The target was an SseB protein C-terminal domain-containing protein from Pseudomonadaceae. Its site comprised a helix, a neighbouring strand and the loop joining them, and the binder was a nanobody of 113 residues. All structures and binding effects described here were computed, and none is an experimental finding.

Target sequence: MSSTIHSTHYADSPDLALAALRHPTLEQALSSACAQLAVREAYLAALRDPAIGPQPRLLLAISGADVRGQRRLAALVAELLPDEVELDLIELADDNLSRAVRERCQAFYCA

Starting nanobody: QVQLQESGGGLVQAGGSLRLSCAASGNISSIKFVGWYRQAPGKEREFVAAILNGRVRQYADSVKGRFTISRDNAKNTVYLQMNSLKPEDTAVYYCASMNGKYWGQGTQVTVSS

Modelled complex:
């Protein structure tokens, strides 16, 4: 079946290139917003994916907030980061990336 | 006043790809936020992805890793690249601006097995 073929490809894939990020000023500003927006956990990380490009992508991973709260958090991030810096905001879920974030990174915010 | 126009919908087989476009006309300053939403028959409209200030991206859990939102700043056009499409992605897709104040008319995406 197709899932067997996909399992073989996944087993040959390289490990996630995920690194925790520490940015005390950004973390402090975001933590205040997280408290107001019912965020449960929040992490900053860098994700390197050679298939996309040589530069790491910045990641803000959170749990607890609904889509509206996530959007308000994304808007704050956009005000705080330099214009050249891109970032992906994702919701933590039951998937490999989310597990890697929880295992390899330290939450800068916990409710 | 802003007018939004979606394009790029169509019929595609499962596992295929499609790229939707959202072109804005009128007041350019209102395109700072663009979101994609979708509605299947008999279901409530749901959030898919958004881009804020052209550089902060937000995705629904059901599409992360498969869909990518991007913006061409010169054209004030926002794209939704949809890869690894599933029949569950079948819906009318809408783009919206200004926290849902302006909506396009929608473009149909149909994913067949």
């Amino acid at each position: 079946m197709s899932s067997t073929i996909h399992s073989t490809h996944y087993a040959d894939s390289p490990d996630l290139a995920l690194a925790a990020l520490r940015h005390p000023t950004l973390e402090q500003a975001l933590s205040s917003a997280c408290a107001q927006l019912a965020v449960r956990e929040a992490y900053l990380a860098a994700l390197r994916d050679p298939a996309i490009g040589p530069q790491p992508r910045l990641l803000l991973a959170i749990s607890g907030a609904d889509v509206r709260g996530q959007r308000r958090l994304a808007a704050l991030v956009a005000e705080l980061l330099p214009d050249e810096v891109e970032l992906d905001l994702i919701e933590l879920a039951d998937d490999n990336l989310s597990r890697a974030v929880r295992e390899r990174c330290q939450a800068f915010y916990c409710a | 006043q802003v007018q939004l126009q979606e394009s790029g919908g169509g019929l595609v087989q499962a596992g295929g790809s499609l790229r939707l476009s959202c072109a804005a006309s009128g007041n350019i300053s209102s395109i700072k936020f663009v979101g994609w939403y979708r509605q299947a028959p008999g279901k409530e409209r749901e959030f898919v992805a958004a881009i804020l200030n052209g550089r902060v991206r937000q995705y629904a859990d059901s599409v992360k890793g498969r869909f990518t939102i991007s913006r061409d700043n010169a054209k004030n056009t926002v794209y939704l690249q949809m890869n690894s499409l599933k029949p569950e992605d079948t819906a009318v897709y809408y783009c919206a601006s200004m926290n849902g104040k302006y909506w396009g008319q929608g473009t149909q995406v149909t994913v067949s097995s």

Numbering is sequential along each chain, with no antibody scheme applied. In the starting model, the binder's CDR2 paired its backbone with target strand residues L87 and L89 and laid side chains against A74, A75 and A78 of the helix. Binder F33 and F47 met the same helix at R71 and V67.

## Variant 1: position 56

Relative to the starting design, V to T at position 56 seemed to strongly disfavor complex formation in the prediction. The valine had rested against target A74 and A78, whereas the threonine variant could not be placed reliably. The two side chains are similar in shape, so the likely cost was burying a hydroxyl against a nonpolar patch. The starting design remained the incumbent.

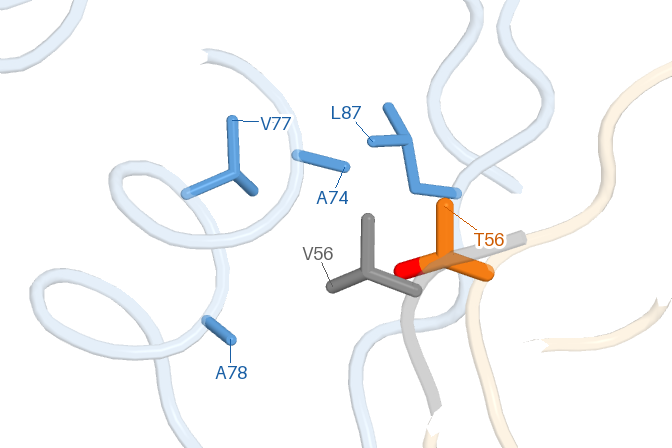
V to T at position 56, with the old side chain in gray, the new one in orange and target A74, V77, A78 and L87 in blue. In every panel, a dashed line is a polar contact in that particular model; a bond that most other predictions lack is treated as absent in the text.

## Variant 2: position 53

According to the prediction, the variant with N to R at position 53 bound far better than the incumbent. Both residues lay against target A78, but binder R57 now also met target D88, and binder Q58 gained a hydrogen bond to target R71. Arginine may have suited the acidic surroundings, including target E79, although it formed no salt bridge. This variant became the incumbent.

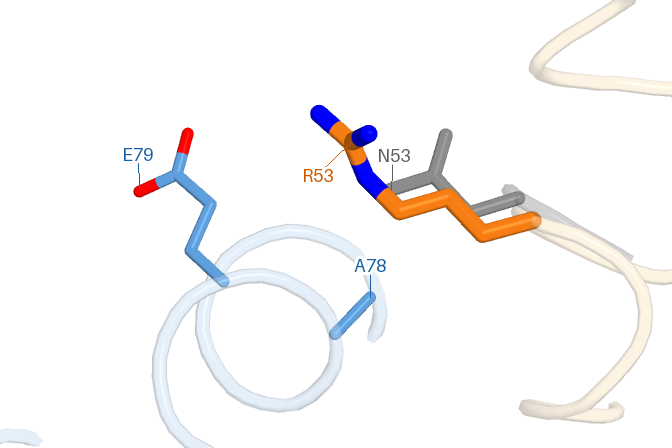
N to R at position 53, with target A78 and E79.

## Variant 3: position 50

Following A to L at position 50, the binder was predicted to bind much more weakly. Alanine had only grazed target R71, while leucine pressed against it. Binder L52 gained contact with target A78, but the hydrogen bond from binder Q58 to R71 disappeared. The added bulk probably crowded the target's arginine, and A50 was kept.

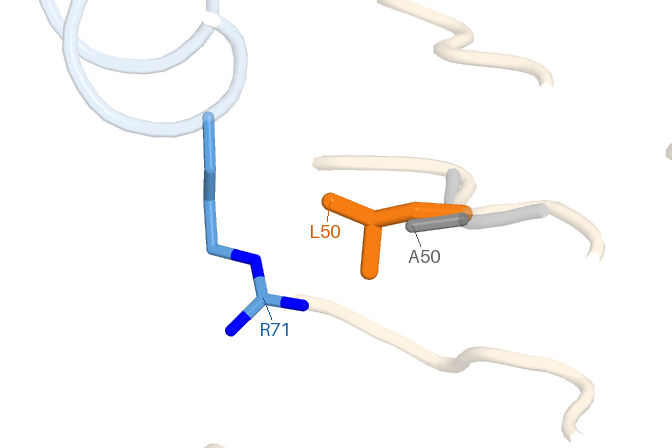
A to L at position 50, with target R71.

## Variant 4: position 52

Relative to the incumbent, L to Y at position 52 seemed to disfavor the modelled complex. Tyrosine kept leucine's contacts with target A74 and A75 and also reached R71, while binder V56 picked up target L87. Binder Q58 again lost its hydrogen bond to R71. A large aromatic ring may have fitted this helix face poorly despite touching more of it, and the mutation was dropped.

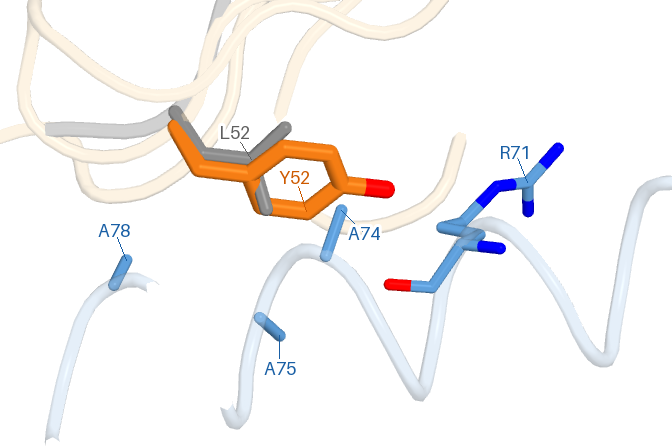
L to Y at position 52, with target R71, A74, A75 and A78.

## Variant 5: positions 52, 55 and 99

The variant combining L to I at position 52, R to K at position 55 and N to E at position 99 was predicted to bind better than the incumbent. Isoleucine touched the target helix more lightly than leucine had. Lysine kept the salt bridge to target D83 and the hydrogen bonds to the backbone of A78, L81 and L87, but lost those to P82 and V85.

In CDR3, where asparagine had made no lasting contact, glutamate formed a salt bridge with target R71. That pairing was a plausible source of the gain, but this variant could not separate the mutations. All three were carried into the new incumbent.

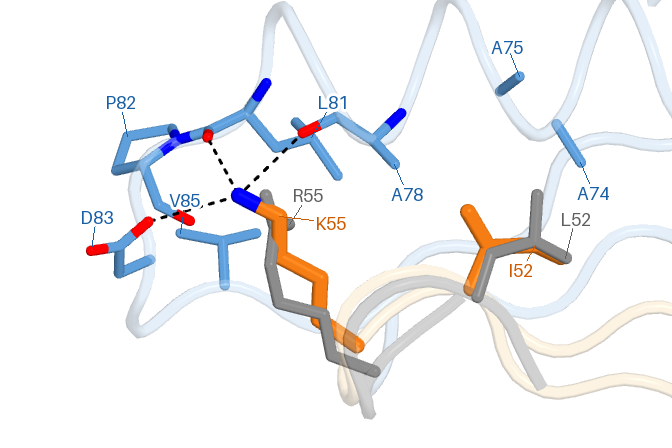
R to K at position 55 and L to I at position 52, with target A74, A75, A78, L81, P82, D83 and V85.

## Variant 6: position 34

Following V to I at position 34, the binder was expected to bind about as strongly as before. Neither side chain at this CDR1 position engaged the target steadily, which probably explained the tolerance. Elsewhere, binder I52 settled against target A74 and binder K55 lost its packing against target E86. The incumbent was retained.

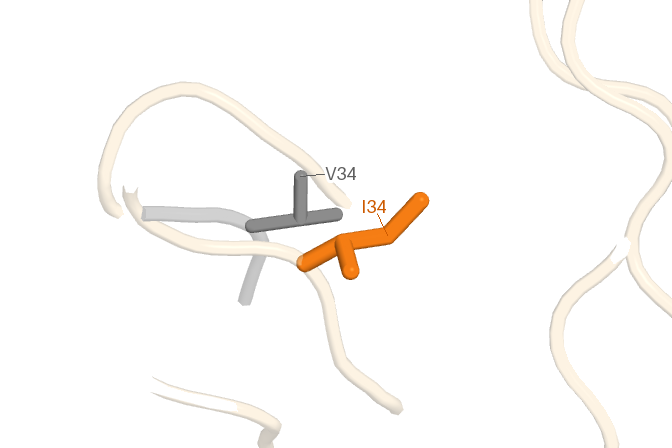
V to I at position 34, with no target residue near enough to be drawn.

## Variant 7: positions 57, 58 and 99

Together, R to L at position 57, Q to H at position 58 and E to T at position 99 seemed to strongly disfavor the predicted complex. In the incumbent, R57 and E99 had formed salt bridges with target E86 and R71, and Q58 had hydrogen bonded to the backbone of target V67. The variant had no dependable bound arrangement. Losing these polar groups at once may have been too costly, though no single mutation could be blamed. None was kept.

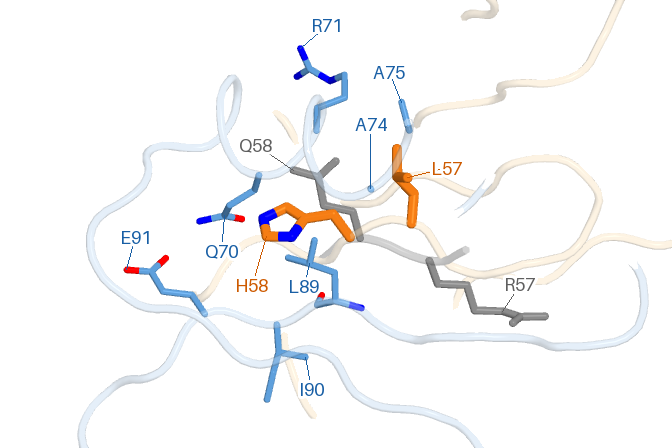
Q to H at position 58 and R to L at position 57, laid onto the earlier design's pose, with target Q70, R71, A74, A75, L89, I90 and E91.

## Variant 8: position 55

According to the prediction, the variant with K to V at position 55 bound worse than the incumbent. Valine preserved the backbone pairing with target L87 and the contact with E86, but lost the salt bridge to D83 and the hydrogen bonds to the backbone of A78 and L81. A short nonpolar side chain apparently could not replace a long, positive donor reaching into this loop. K55 stayed.

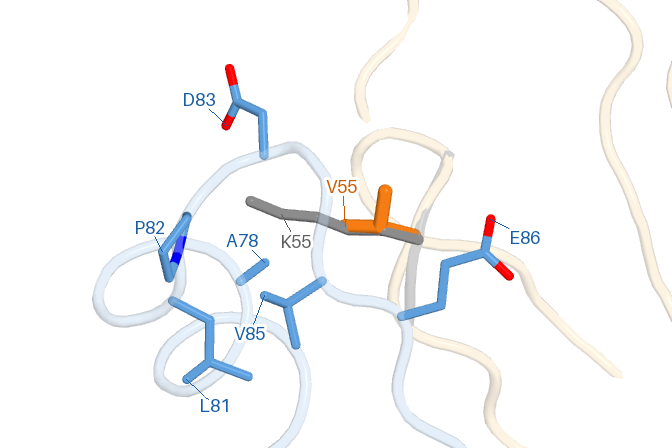
K to V at position 55, with target A78, L81, P82, D83, V85 and E86.

## Variant 9: position 55

Following K to R at position 55, computed binding was about as strong as before. Arginine added a hydrogen bond to the backbone of target P82 and gave up the salt bridge to D83, keeping the other contacts. Either long basic residue seemed to serve, suggesting that this position had contributed little to the gain in variant 5. The incumbent kept lysine.

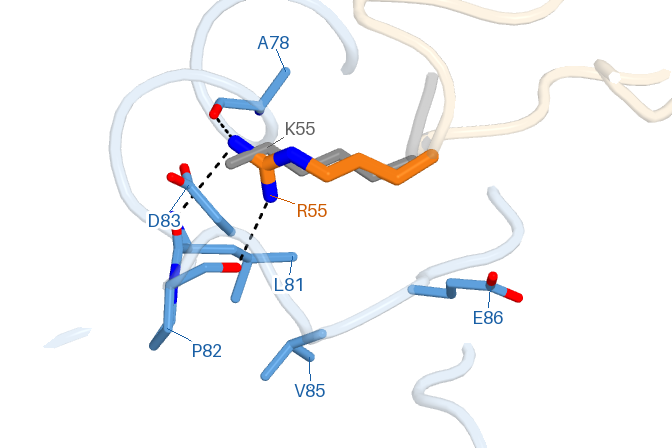
K to R at position 55, with target A78, L81, P82, D83, V85 and E86.

## Variant 10: position 53

Relative to the incumbent, R to N at position 53 seemed to disfavor complex formation in the model. Both residues touched target A78, so the contacts did not explain the difference. The reversal nevertheless agreed with variant 2 in a different sequence background, and R53 was retained.

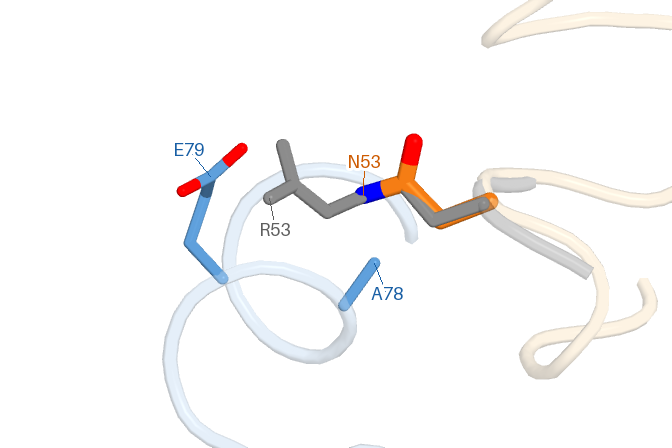
R to N at position 53, with target A78 and E79.

## Variant 11: position 59

The variant with Y to L at position 59 was predicted to bind much like the incumbent. Tyrosine had only brushed target Q70, D88 and L89, whereas leucine made a main-chain hydrogen bond with L89. Binder E99 also packed against target R71, and binder D61 no longer sat close to the similarly charged target E91. These seemingly helpful shifts brought no clear benefit, so Y59 stayed.

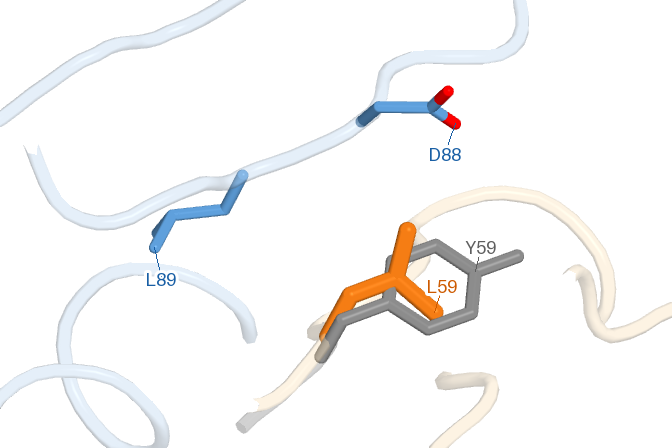
Y to L at position 59, with target D88 and L89.

## Variant 12: positions 56, 57 and 59

Following V to L at position 56, R to K at position 57 and Y to P at position 59, predicted binding was far weaker. Binder V56 had fitted against target A74, V77 and A78, with R57 paired to the target strand and Y59 skimming it. No reliable placement emerged for the variant. Leucine may have overfilled the helix patch, and proline, which lacks a backbone NH, may have disturbed the pairing, but the effects were inseparable. The incumbent stood.

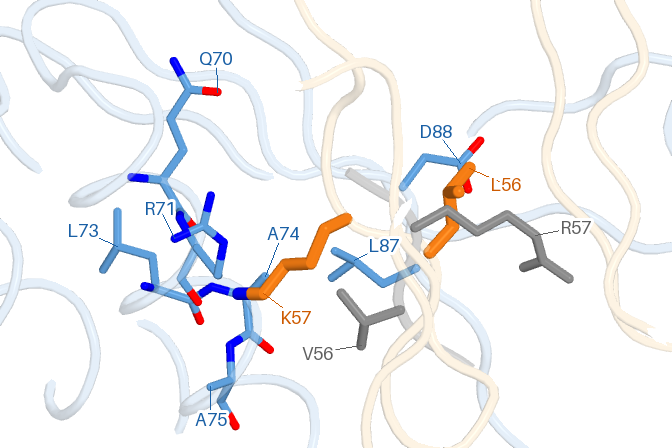
R to K at position 57 and V to L at position 56, laid onto the earlier design's pose, with target Q70, R71, L73, A74, A75, L87 and D88.

## Variant 13: positions 32, 53 and 57

The combination of K to Y at position 32, R to S at position 53 and R to I at position 57 seemed to strongly disfavor the computed complex. Binder K32 had lacked a steady partner, R53 had touched target A78, and R57 had lain along the target strand. The variant's position on the target was uncertain. Removing R53 probably contributed, given variant 10, but the other mutations could have as well. All were discarded.

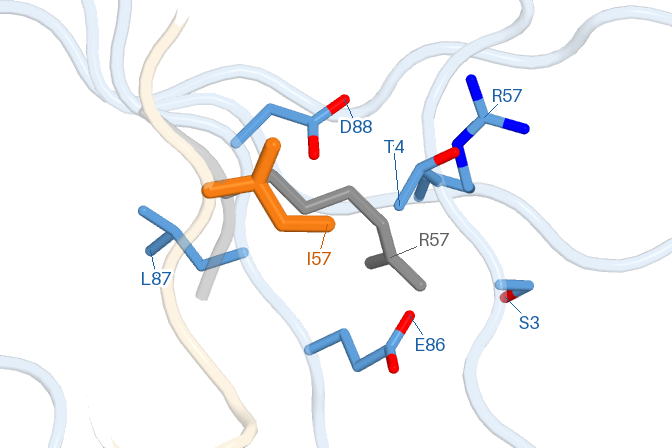
R to I at position 57, with target S3, T4, R57, E86, L87 and D88.

## Variant 14: position 99

According to the prediction, the variant with E to D at position 99 bound worse than the incumbent. The salt bridge to target R71 vanished and aspartate found no other stable contact, although binder I52 gained one with target A74. Aspartate has the same charge but is one methylene shorter, so reach appeared to matter. E99 was kept.

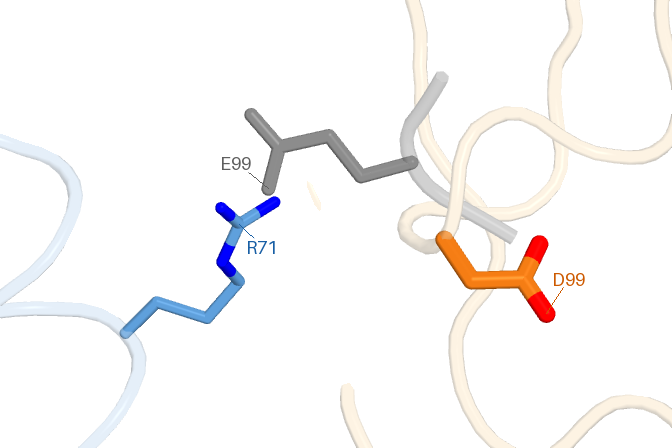
E to D at position 99, with target R71.

## Variant 15: position 52

Following I to G at position 52, the binder was modelled as binding far more weakly. Isoleucine's light contacts with target A74, A75 and A78 were lost, and binder R53 and K55 also let go of A78. New helix contacts from binder F33 and M98 did not compensate. The isoleucine may have helped hold CDR2 in shape, which a flexible glycine would do poorly, and it was retained.

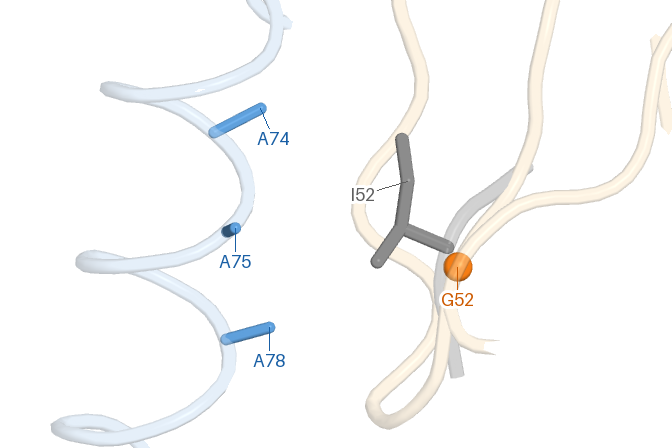
I to G at position 52, with target A74, A75 and A78.

## Variant 16: position 57

Relative to the incumbent, R to Q at position 57 seemed to leave predicted complex formation essentially unaffected. Glutamine kept the backbone pairing with target L87 and L89 and the contact with D88. It lost the salt bridge to target E86, but also removed a positive charge from beside the target's own R57, and these effects may have cancelled. New contacts from binder I52 to the helix and Y59 to the strand could also have compensated. The incumbent was unchanged.

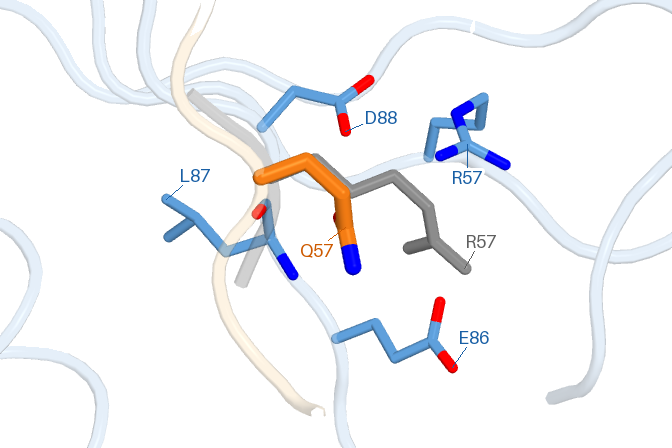
R to Q at position 57, with target R57, E86, L87 and D88.

## Variant 17: positions 56, 57 and 99

The variant with V to Y at position 56, R to H at position 57 and E to M at position 99 was predicted to bind far worse than the incumbent. The old residues had engaged the target's nonpolar helix patch, its strand and R71, respectively, and the new ones yielded no trustworthy complex. Tyrosine was plausibly too large for the patch and methionine could not form a salt bridge, though neither effect was isolated. The mutations were dropped.

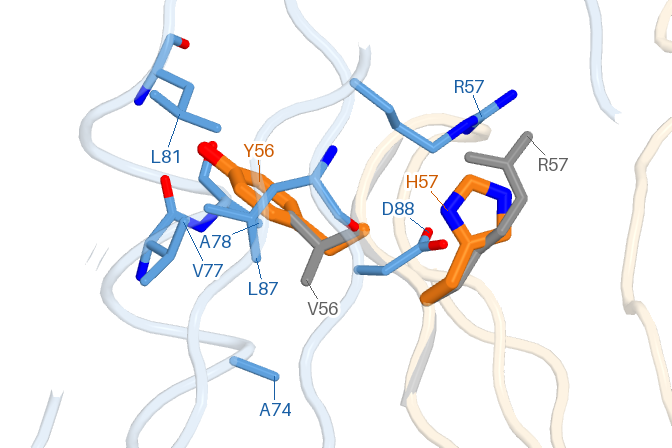
V to Y at position 56 and R to H at position 57, laid onto the earlier design's pose, with target R57, A74, V77, A78, L81, L87 and D88.

## The resulting design

Variant 5 was the best overall, differing from the start by I52, R53, K55 and E99. It was predicted to bind far better than the starting nanobody, with moderate confidence in the modelled interface.

Final sequence: QVQLQESGGGLVQAGGSLRLSCAASGNISSIKFVGWYRQAPGKEREFVAAIIRGKVRQYADSVKGRFTISRDNAKNTVYLQMNSLKPEDTAVYYCASMEGKYWGQGTQVTVSS

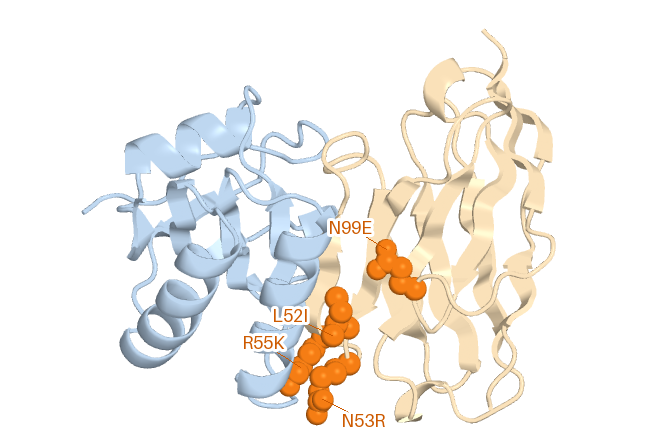
The whole final complex, with the target in pale blue, the binder in pale orange and the side chains that differ from the start as orange spheres.

## What the predictions favored

The predictions favored an interface carried by CDR2, with the backbone at binder positions 55 and 57 paired to target L87 and L89. They preferred arginine at 53, lysine or arginine at 55 to reach the target loop, and a compact nonpolar valine at 56 against target A74, V77 and A78. A medium aliphatic residue suited position 52, and alanine suited 50. In CDR3, position 99 did best with an acid long enough to reach target R71. Binder F33, F47, Q58 and K64 also kept their place in the interface, but were never varied alone.

The predictions argued against threonine at 56, leucine at 50, tyrosine or glycine at 52, and shorter side chains at 53, 55 or 99. Larger residues at 56 and proline at 59 were suspect, though seen only in combinations. Isoleucine at 34, glutamine at 57 and leucine at 59 were each tolerated, so the model left room for variation there while the strand pairing held.